Minibinder edits against the N-terminal domain of Acinetobacter DsbD

A site built largely from loops, with prolines and other nonpolar residues scattered among polar ones, asks a binder to cover an uneven, greasy surface without stranding hydrogen-bonding groups. Such was the site on this target, the protein-disulfide reductase DsbD N-terminal domain-containing protein from Acinetobacter. All structures and outcomes here were predicted, with no affinity measurements behind them.

Target sequence: MNIYKKTLLKMFFIPIISLHTVSAETQFISPQLAFKPVVSGDKVSIKIAPNYYLYQKRIQVLNSATGKPIKFSYLSTPIVKKFTEVPEPQTLFVGTANLKIHAPVNTKFTLVYQGCSNQGLCYPPQRQQLTLK

Starting binder, a 71-residue minibinder: QIVYTKEDFRAVNRVMYLFEIRGDVEAGRKAFKELLAHGTPGALDLARQFVDTFPEDDPERAYLEDLLAAQ

Predicted complex (target, then binder):
């Protein structure tokens, strides 16, 4: 007398232990919060948010009326960083980029700058009209 | 206030890479259309910022402006 054997298909549920929750909210701030230029006399201080950096060589100072370059000097020392994606080392400002602008009081200028998060995601170049005091 | 996602930044960074680093205008235009198709307020704002980097008389700016205006 044969006993009927039932074939059972077992679905294996693998327990997923998640120790991390990925938030839908972004950690990226607006470019106006990430990079804050402030004029003091003939100097410009660009405050750089934590975990962000500014390309030294992409800073431009242009006369707002003529569009022509204005002479300026770096007062801050950049760091040097090697990125895997490019062969040349990059010169970056972190914390603050300080400039001296070689132009008269009341000169209107356009500051052009570009920065990125430490995650390697960059903002488009930013432009801001400012006035020397 | 505009909220930016990581995906918004990845999309505009791909556009910048293709136009500026690779010099591949056709791939850059395709990537710009994909950025616009993402359609978030952050993506559209970053698209505007990118277009504003072009000279006002650049034919490529006019092309990208037309794509952006259709949003």
């Amino acid at each position: 007398m044969n006993i009927y054997k039932k074939t059972l298909l077992k679905m294996f549920f693998i327990p997923i232990i998640s120790l991390h929750t990925v938030s839908a909210e972004t950690q990226f701030i607006s470019p106006q919060l990430a990079f804050k230029p402030v004029v003091s006399g003939d100097k410009v201080s660009i405050k750089i948010a934590p975990n962000y950096y500014l390309y030294q060589k992409r800073i431009q100072v242009l006369n707002s009326a003529t569009g022509k370059p204005i002479k300026f000097s770096y007062l801050s020392t950049p760091i040097v960083k090697k990125f895997t994606e490019v062969p040349e080392p990059q010169t970056l400002f972190v914390g603050t980029a300080n400039l001296k602008i070689h132009a008269p009081v009341n000169t209107k200028f356009t500051l052009v700058y570009q920065g990125c998060s430490n995650q390697g995601l960059c903002y488009p170049p930013q432009r801001q009209q400012l006035t020397l005091k | 206030q505009i909220v930016y996602t990581k995906e918004d930044f990845r999309a505009v960074n791909r556009v910048m890479y293709l136009f500026e680093i690779r010099g591949d205008v056709e791939a850059g235009r395709k990537a710009f259309k994909e950025l616009l198709a993402h359609g978030t307020p952050g993506a559209l704002d970053l698209a505007r910022q990118f277009v504003d980097t072009f000279p006002e008389d650049d034919p490529e700016r006019a092309y990208l402006e037309d794509l952006l205006a259709a949003q």

The binder's first helix lay against target F28 and L121 through P124, its third helix against target P124 through Q126, and its N-terminal loop beside target S30 and P31. Each candidate was made by editing the parent, the best design so far, and was compared with it.

The first candidate carried Q49E in helix 3, where the glutamine rested on target P124 and hydrogen-bonded to target Q126. The modelled interface deteriorated. Glutamate kept both contacts, so the cost may have come from placing a charge against neutral partners.

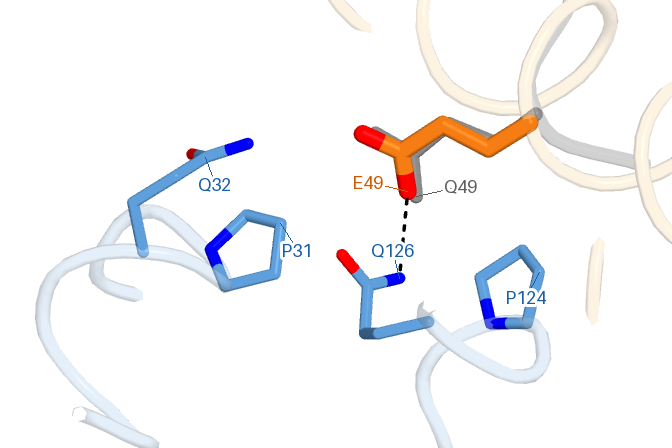
Q49E near target P31, P124 and Q126, with the old side chain in gray, the new one in orange and target residues in blue. Each close-up shows one of several predicted models, with close polar atoms joined by dashes; the text counts only contacts that most of the models share.

F50Y and T53S came together in helix 3, where F50 grazed target P124 and T53 sat against target P125. The modelled interface improved, and this candidate became the parent. Tyrosine settled onto P124, while serine kept the P125 contact. Fuller cover of the prolines may have helped, but neither edit could be credited alone.

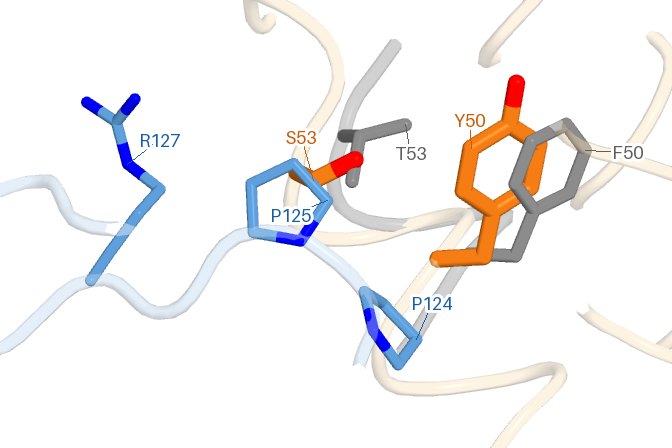
F50Y and T53S beside target P124, P125 and R127.

M16I changed a helix 1 methionine that spanned target C122, Y123 and P124. This made the modelled interface deteriorate. Isoleucine reached only P124, and binder R10 and N13 lost target L121, although binder Y4 gained target F28. A shorter, branched side chain probably could not follow the loop as methionine had.

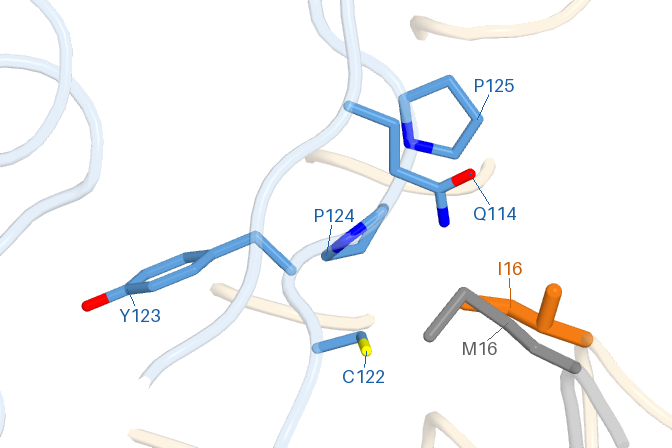
M16I with target C122, Y123 and P124.

Y4D was paired with S53T. The N-terminal loop's tyrosine had lain on target S30 and P31, and the serine on target P125. The modelled interface deteriorated sharply, and no reliable pose emerged. Since threonine had been accommodated at 53 in the starting design, trading the ring for a small charged group was the likelier cause.

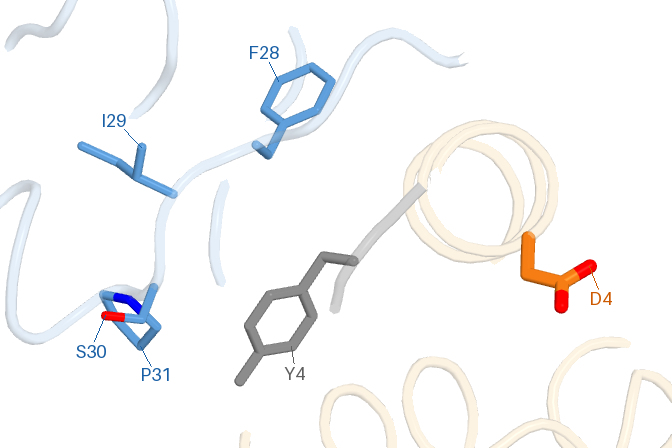
Y4D laid onto the parent's pose, near target F28, S30 and P31.

Another candidate combined Y4V with R10Y, replacing the ring on target S30 and P31 and a helix 1 arginine on target L121. A large deterioration of the modelled interface followed, and the binder shifted. Y10 still met L121, but V4 only brushed target T26, Q27 and F28. Valine may have been too small to anchor the loop, though R10Y could have contributed.

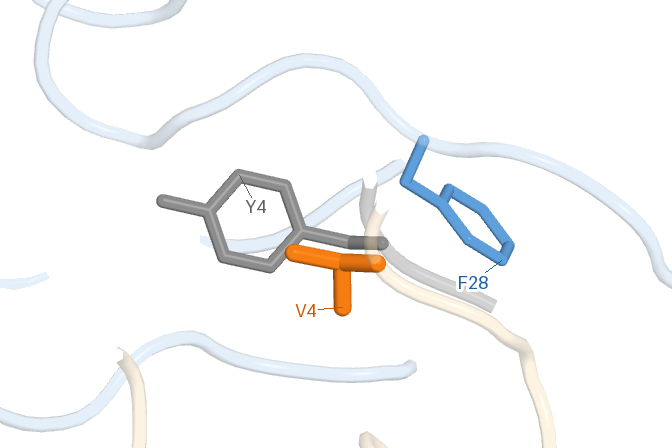
Y4V near target F28, with the old binder laid onto the new pose.

D52R reversed the charge of a helix 3 residue that just reached target R127. The modelled interface was essentially unchanged. Arginine made equally faint contact, probably too peripheral for its charge to matter.

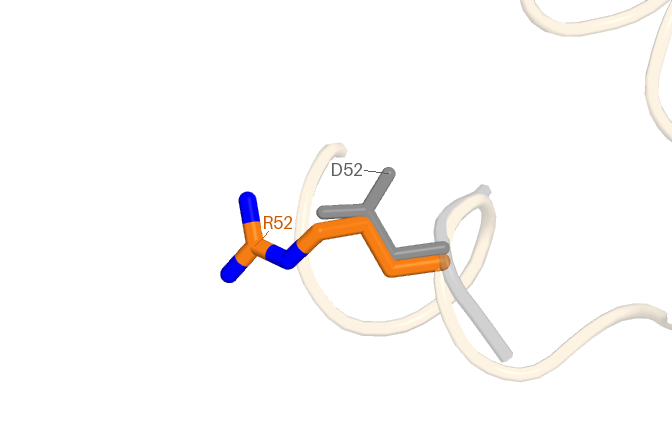
D52R, with no target residue close enough to be drawn.

Y50L replaced the binder ring lying on target P124. The modelled interface held steady, and the parent kept its tyrosine. Leucine covered the same proline, suggesting that neither an aromatic ring nor a hydroxyl was required there.

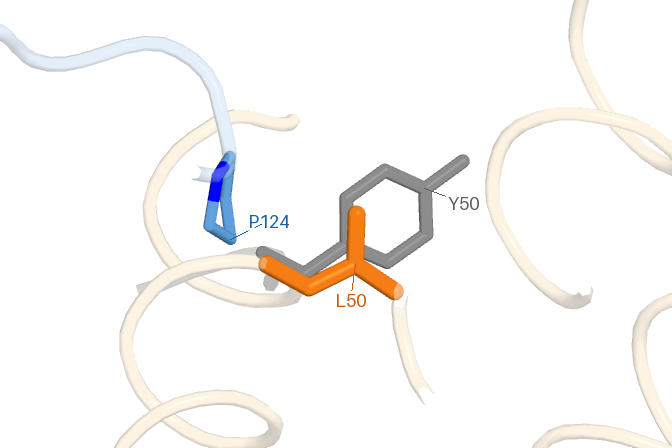
Y50L beside target P124.

Y4E and Y50R put charges in place of the tyrosines on target S30 and P31 and on target P124, respectively. The modelled interface deteriorated severely, leaving no dependable pose. Either charge could have disrupted packing on a proline, although every candidate lacking Y4 had now fared badly.

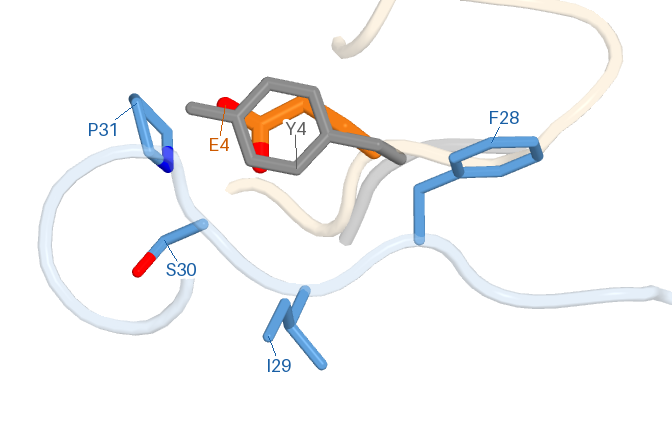
Y4E laid onto the parent's pose, near target F28, S30 and P31.

F9M altered the helix 1 phenylalanine nestled among target F28, L121, C122 and Y123. With this edit the modelled interface improved, giving a new parent. Methionine kept all those partners. Binder Y4 gained target F28 and Y123, and binder Q49 gained target P31, while binder L46 eased away from target P124. The flexible side chain may have let its neighbours seat more closely than the rigid ring allowed.

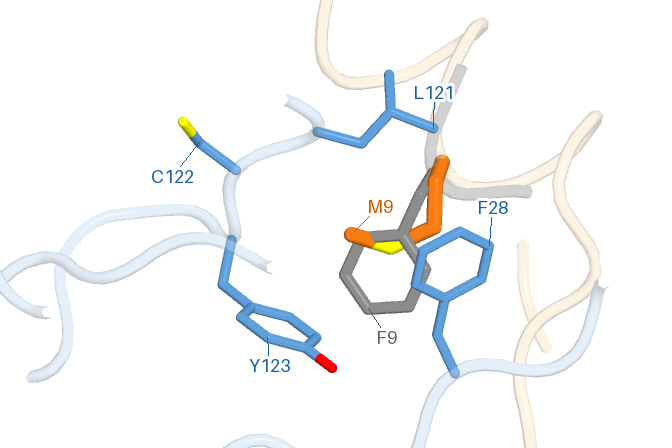
F9M among target F28, L121, C122 and Y123.

Q1N was combined with L46F. The terminal glutamine had rested on target L33, and the helix 3 leucine had skimmed target Y123 and P124. The result was a steep deterioration of the modelled interface, with no trustworthy pose. A bulky ring at 46 might have crowded the target loop or the binder's own core, but this pair alone could not settle the cause.

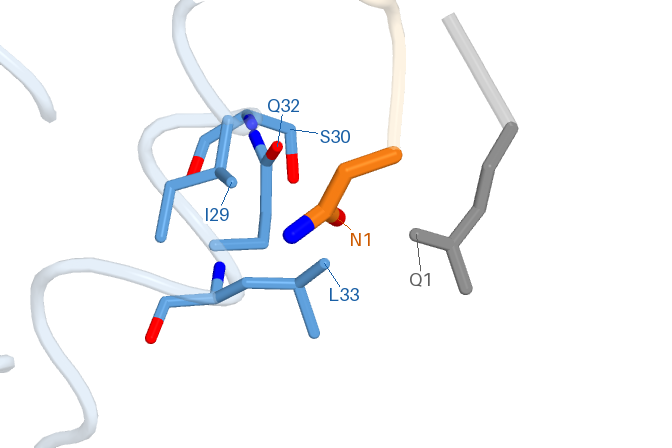
Q1N laid onto the parent's pose, near target S30, Q32 and L33.

K6R lengthened a helix 1 residue that lay across target F28 and L121 and shared a backbone hydrogen bond with target T26. Little changed in the modelled interface. Arginine kept the backbone bond and F28, gave up L121 and hydrogen-bonded to target Q119, apparently an even trade.

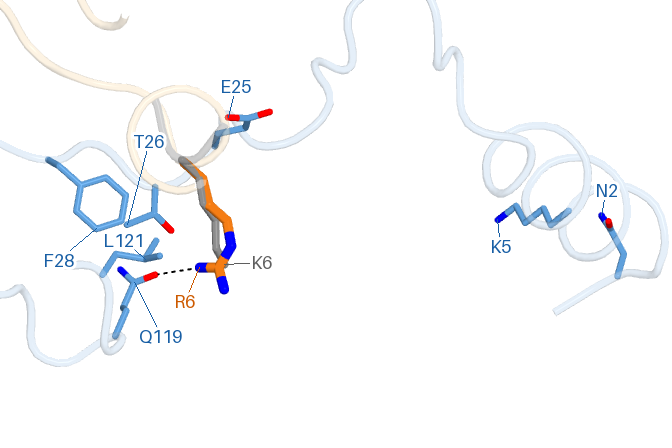
K6R with target T26, F28, Q119 and L121.

V12I enlarged a helix 1 valine at the fringe of target C122 and P124. The modelled interface stayed about level. Isoleucine did pack against P124, but the extra contact was evidently too little to help.

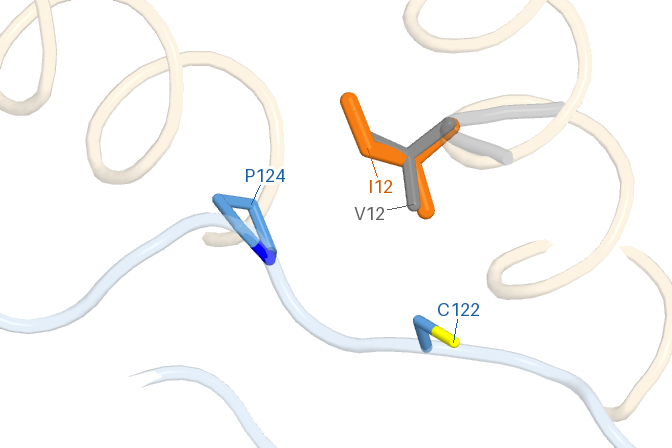
V12I beside target C122 and P124.

K6E and N13L were made together in helix 1. The lysine had covered target F28 and L121, and the asparagine had touched target L121 and C122, hydrogen-bonding to the C122 backbone. Here the modelled interface deteriorated. E6 retained only its backbone bond to target T26, L13 only its L121 contact, and binder Y4 lost target F28 and I29. Glutamate offers less hydrocarbon for packing and leucine has no side-chain hydrogen-bonding group, so both edits could have contributed.

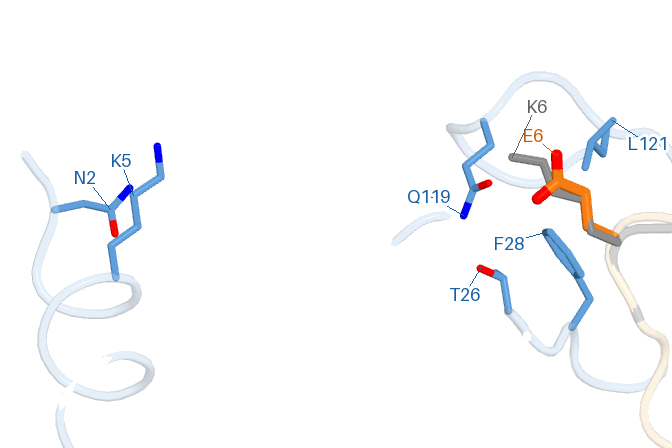
K6E with target T26, F28, Q119 and L121.

M9F, paired with S53E, returned phenylalanine to the position among target F28, L121, C122 and Y123 and replaced the serine on target P125. The modelled interface deteriorated greatly, and the pose moved. F9 kept the same partners, and E53 stayed on P125 while forming a salt bridge with target R127. Binder L46 regained target P124, but binder Y4 lost target Y123 and binder Q49 lost target P31. Undoing F9M probably explained part of the loss, and the salt bridge did not compensate.

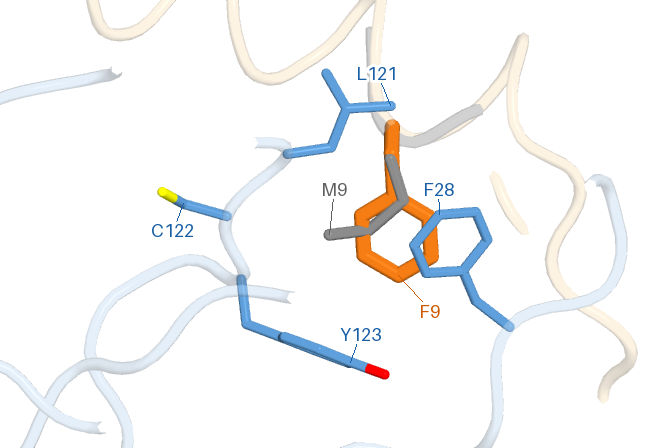
M9F among target F28, L121, C122 and Y123, with the old binder laid onto the new pose.

T5S trimmed a binder loop residue in glancing contact with target T26 and F28. It left the modelled interface much as it was. Serine made the same light contacts, so the methyl group seemed dispensable.

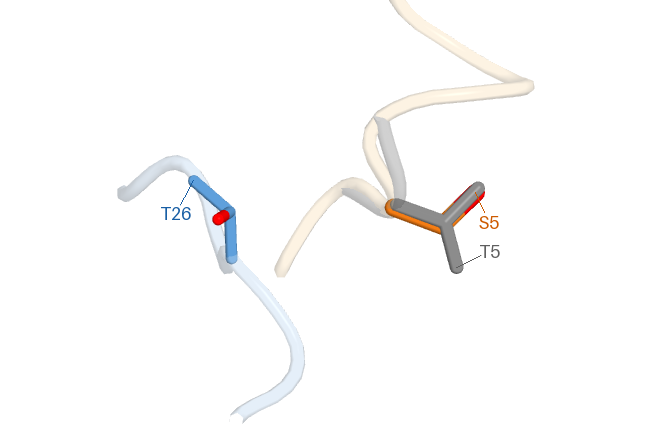
T5S beside target T26.

D66A removed a charge from helix 4, at a position with no lasting target contact. The modelled interface showed no real change. Alanine likewise stayed clear of the target, which probably explained the indifference.

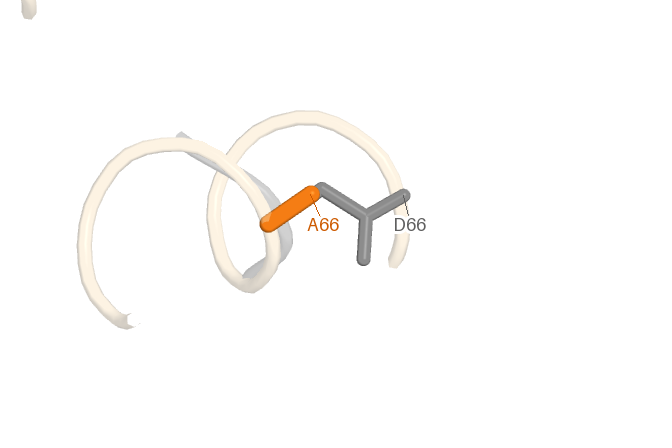
D66A, with no target residue close enough to be drawn.

L46Q and S53Y changed the helix 3 leucine skimming target Y123 and P124 and the serine on target P125. Deterioration of the modelled interface followed. Both new residues kept those contacts, but binder Y4 lost target I29 and binder Q49 lost target P31. Either the polarity at 46 or the bulk at 53 may have unsettled the helix.

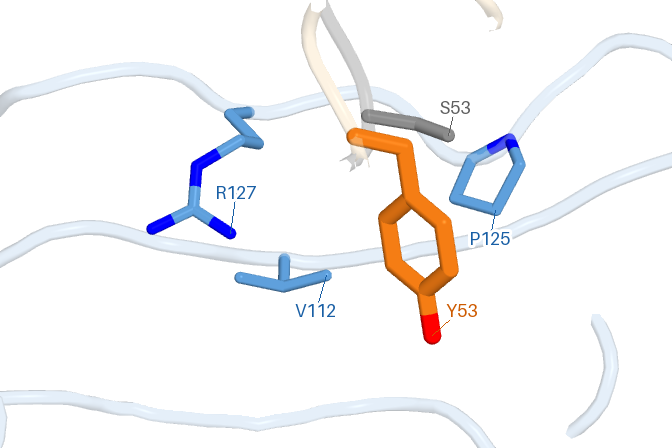
S53Y near target V112, P125 and R127.

M16V shortened the methionine stretched along target C122, Y123 and P124. The modelled interface deteriorated heavily. Valine only grazed target Q114 and P124, and new packing by binder V12 and L46 on target P124 and binder Y50 on target P125 did not make up for it. Together with M16I, this suggested that the less reach the side chain had, the greater the loss.

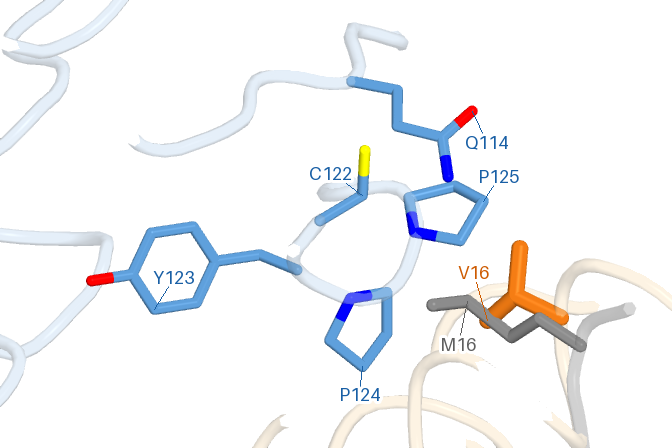
M16V with target Q114, C122, Y123 and P124.

Q1N was also made alone, shortening the glutamine on target L33. The modelled interface remained comparable to the parent's. Asparagine kept the contact, which pointed to L46F as the likely source of trouble in the earlier pair.

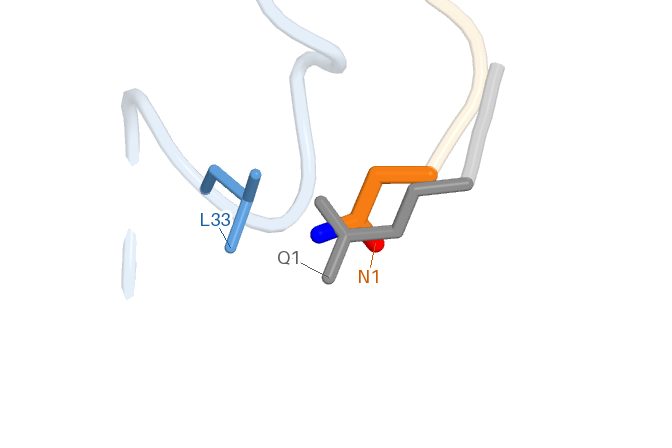
Q1N beside target L33.

The best design overall was the F9M candidate, which also carried F50Y and T53S. Its modelled interface was confidently predicted and greatly improved over the start.

Final sequence: QIVYTKEDMRAVNRVMYLFEIRGDVEAGRKAFKELLAHGTPGALDLARQYVDSFPEDDPERAYLEDLLAAQ

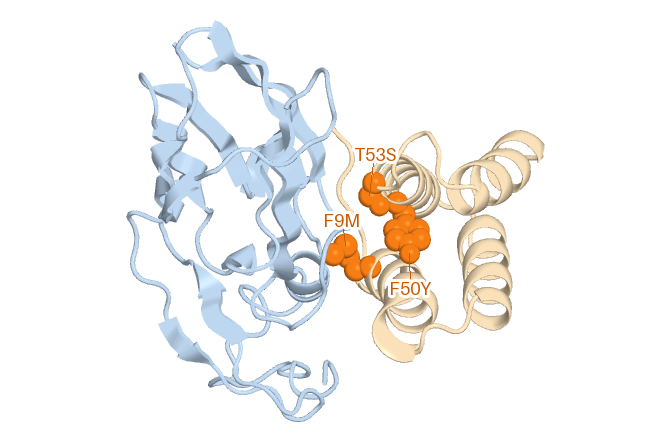
The final complex, with the target in pale blue, the binder in pale orange and the side chains from F9M, F50Y and T53S as orange spheres.

The predictions favored long, flexible, nonpolar side chains along the target's L121 to P124 loop, with methionine over phenylalanine at binder position 9 and over isoleucine or valine at 16. They also favored keeping binder Y4, whose backbone hydrogen-bonded to target F28 and which packed from there to target P31 and against Y123, although it was only ever replaced alongside another edit. Around these, the preferred binder had lysine or arginine at 6 over target F28, asparagine at 13 for the target C122 backbone, and neutral glutamine at 49 for target Q126. Tyrosine or leucine at 50 and a small serine at 53 suited the target's prolines.

The predictions argued against short, branched residues at binder position 16 and glutamate at 49. On the weaker evidence of paired edits, they also disfavored small or acidic residues at 4, phenylalanine at 46, and large or charged residues at 53. The edits at binder positions 1, 5, 12, 52 and 66 made little predicted difference on their own.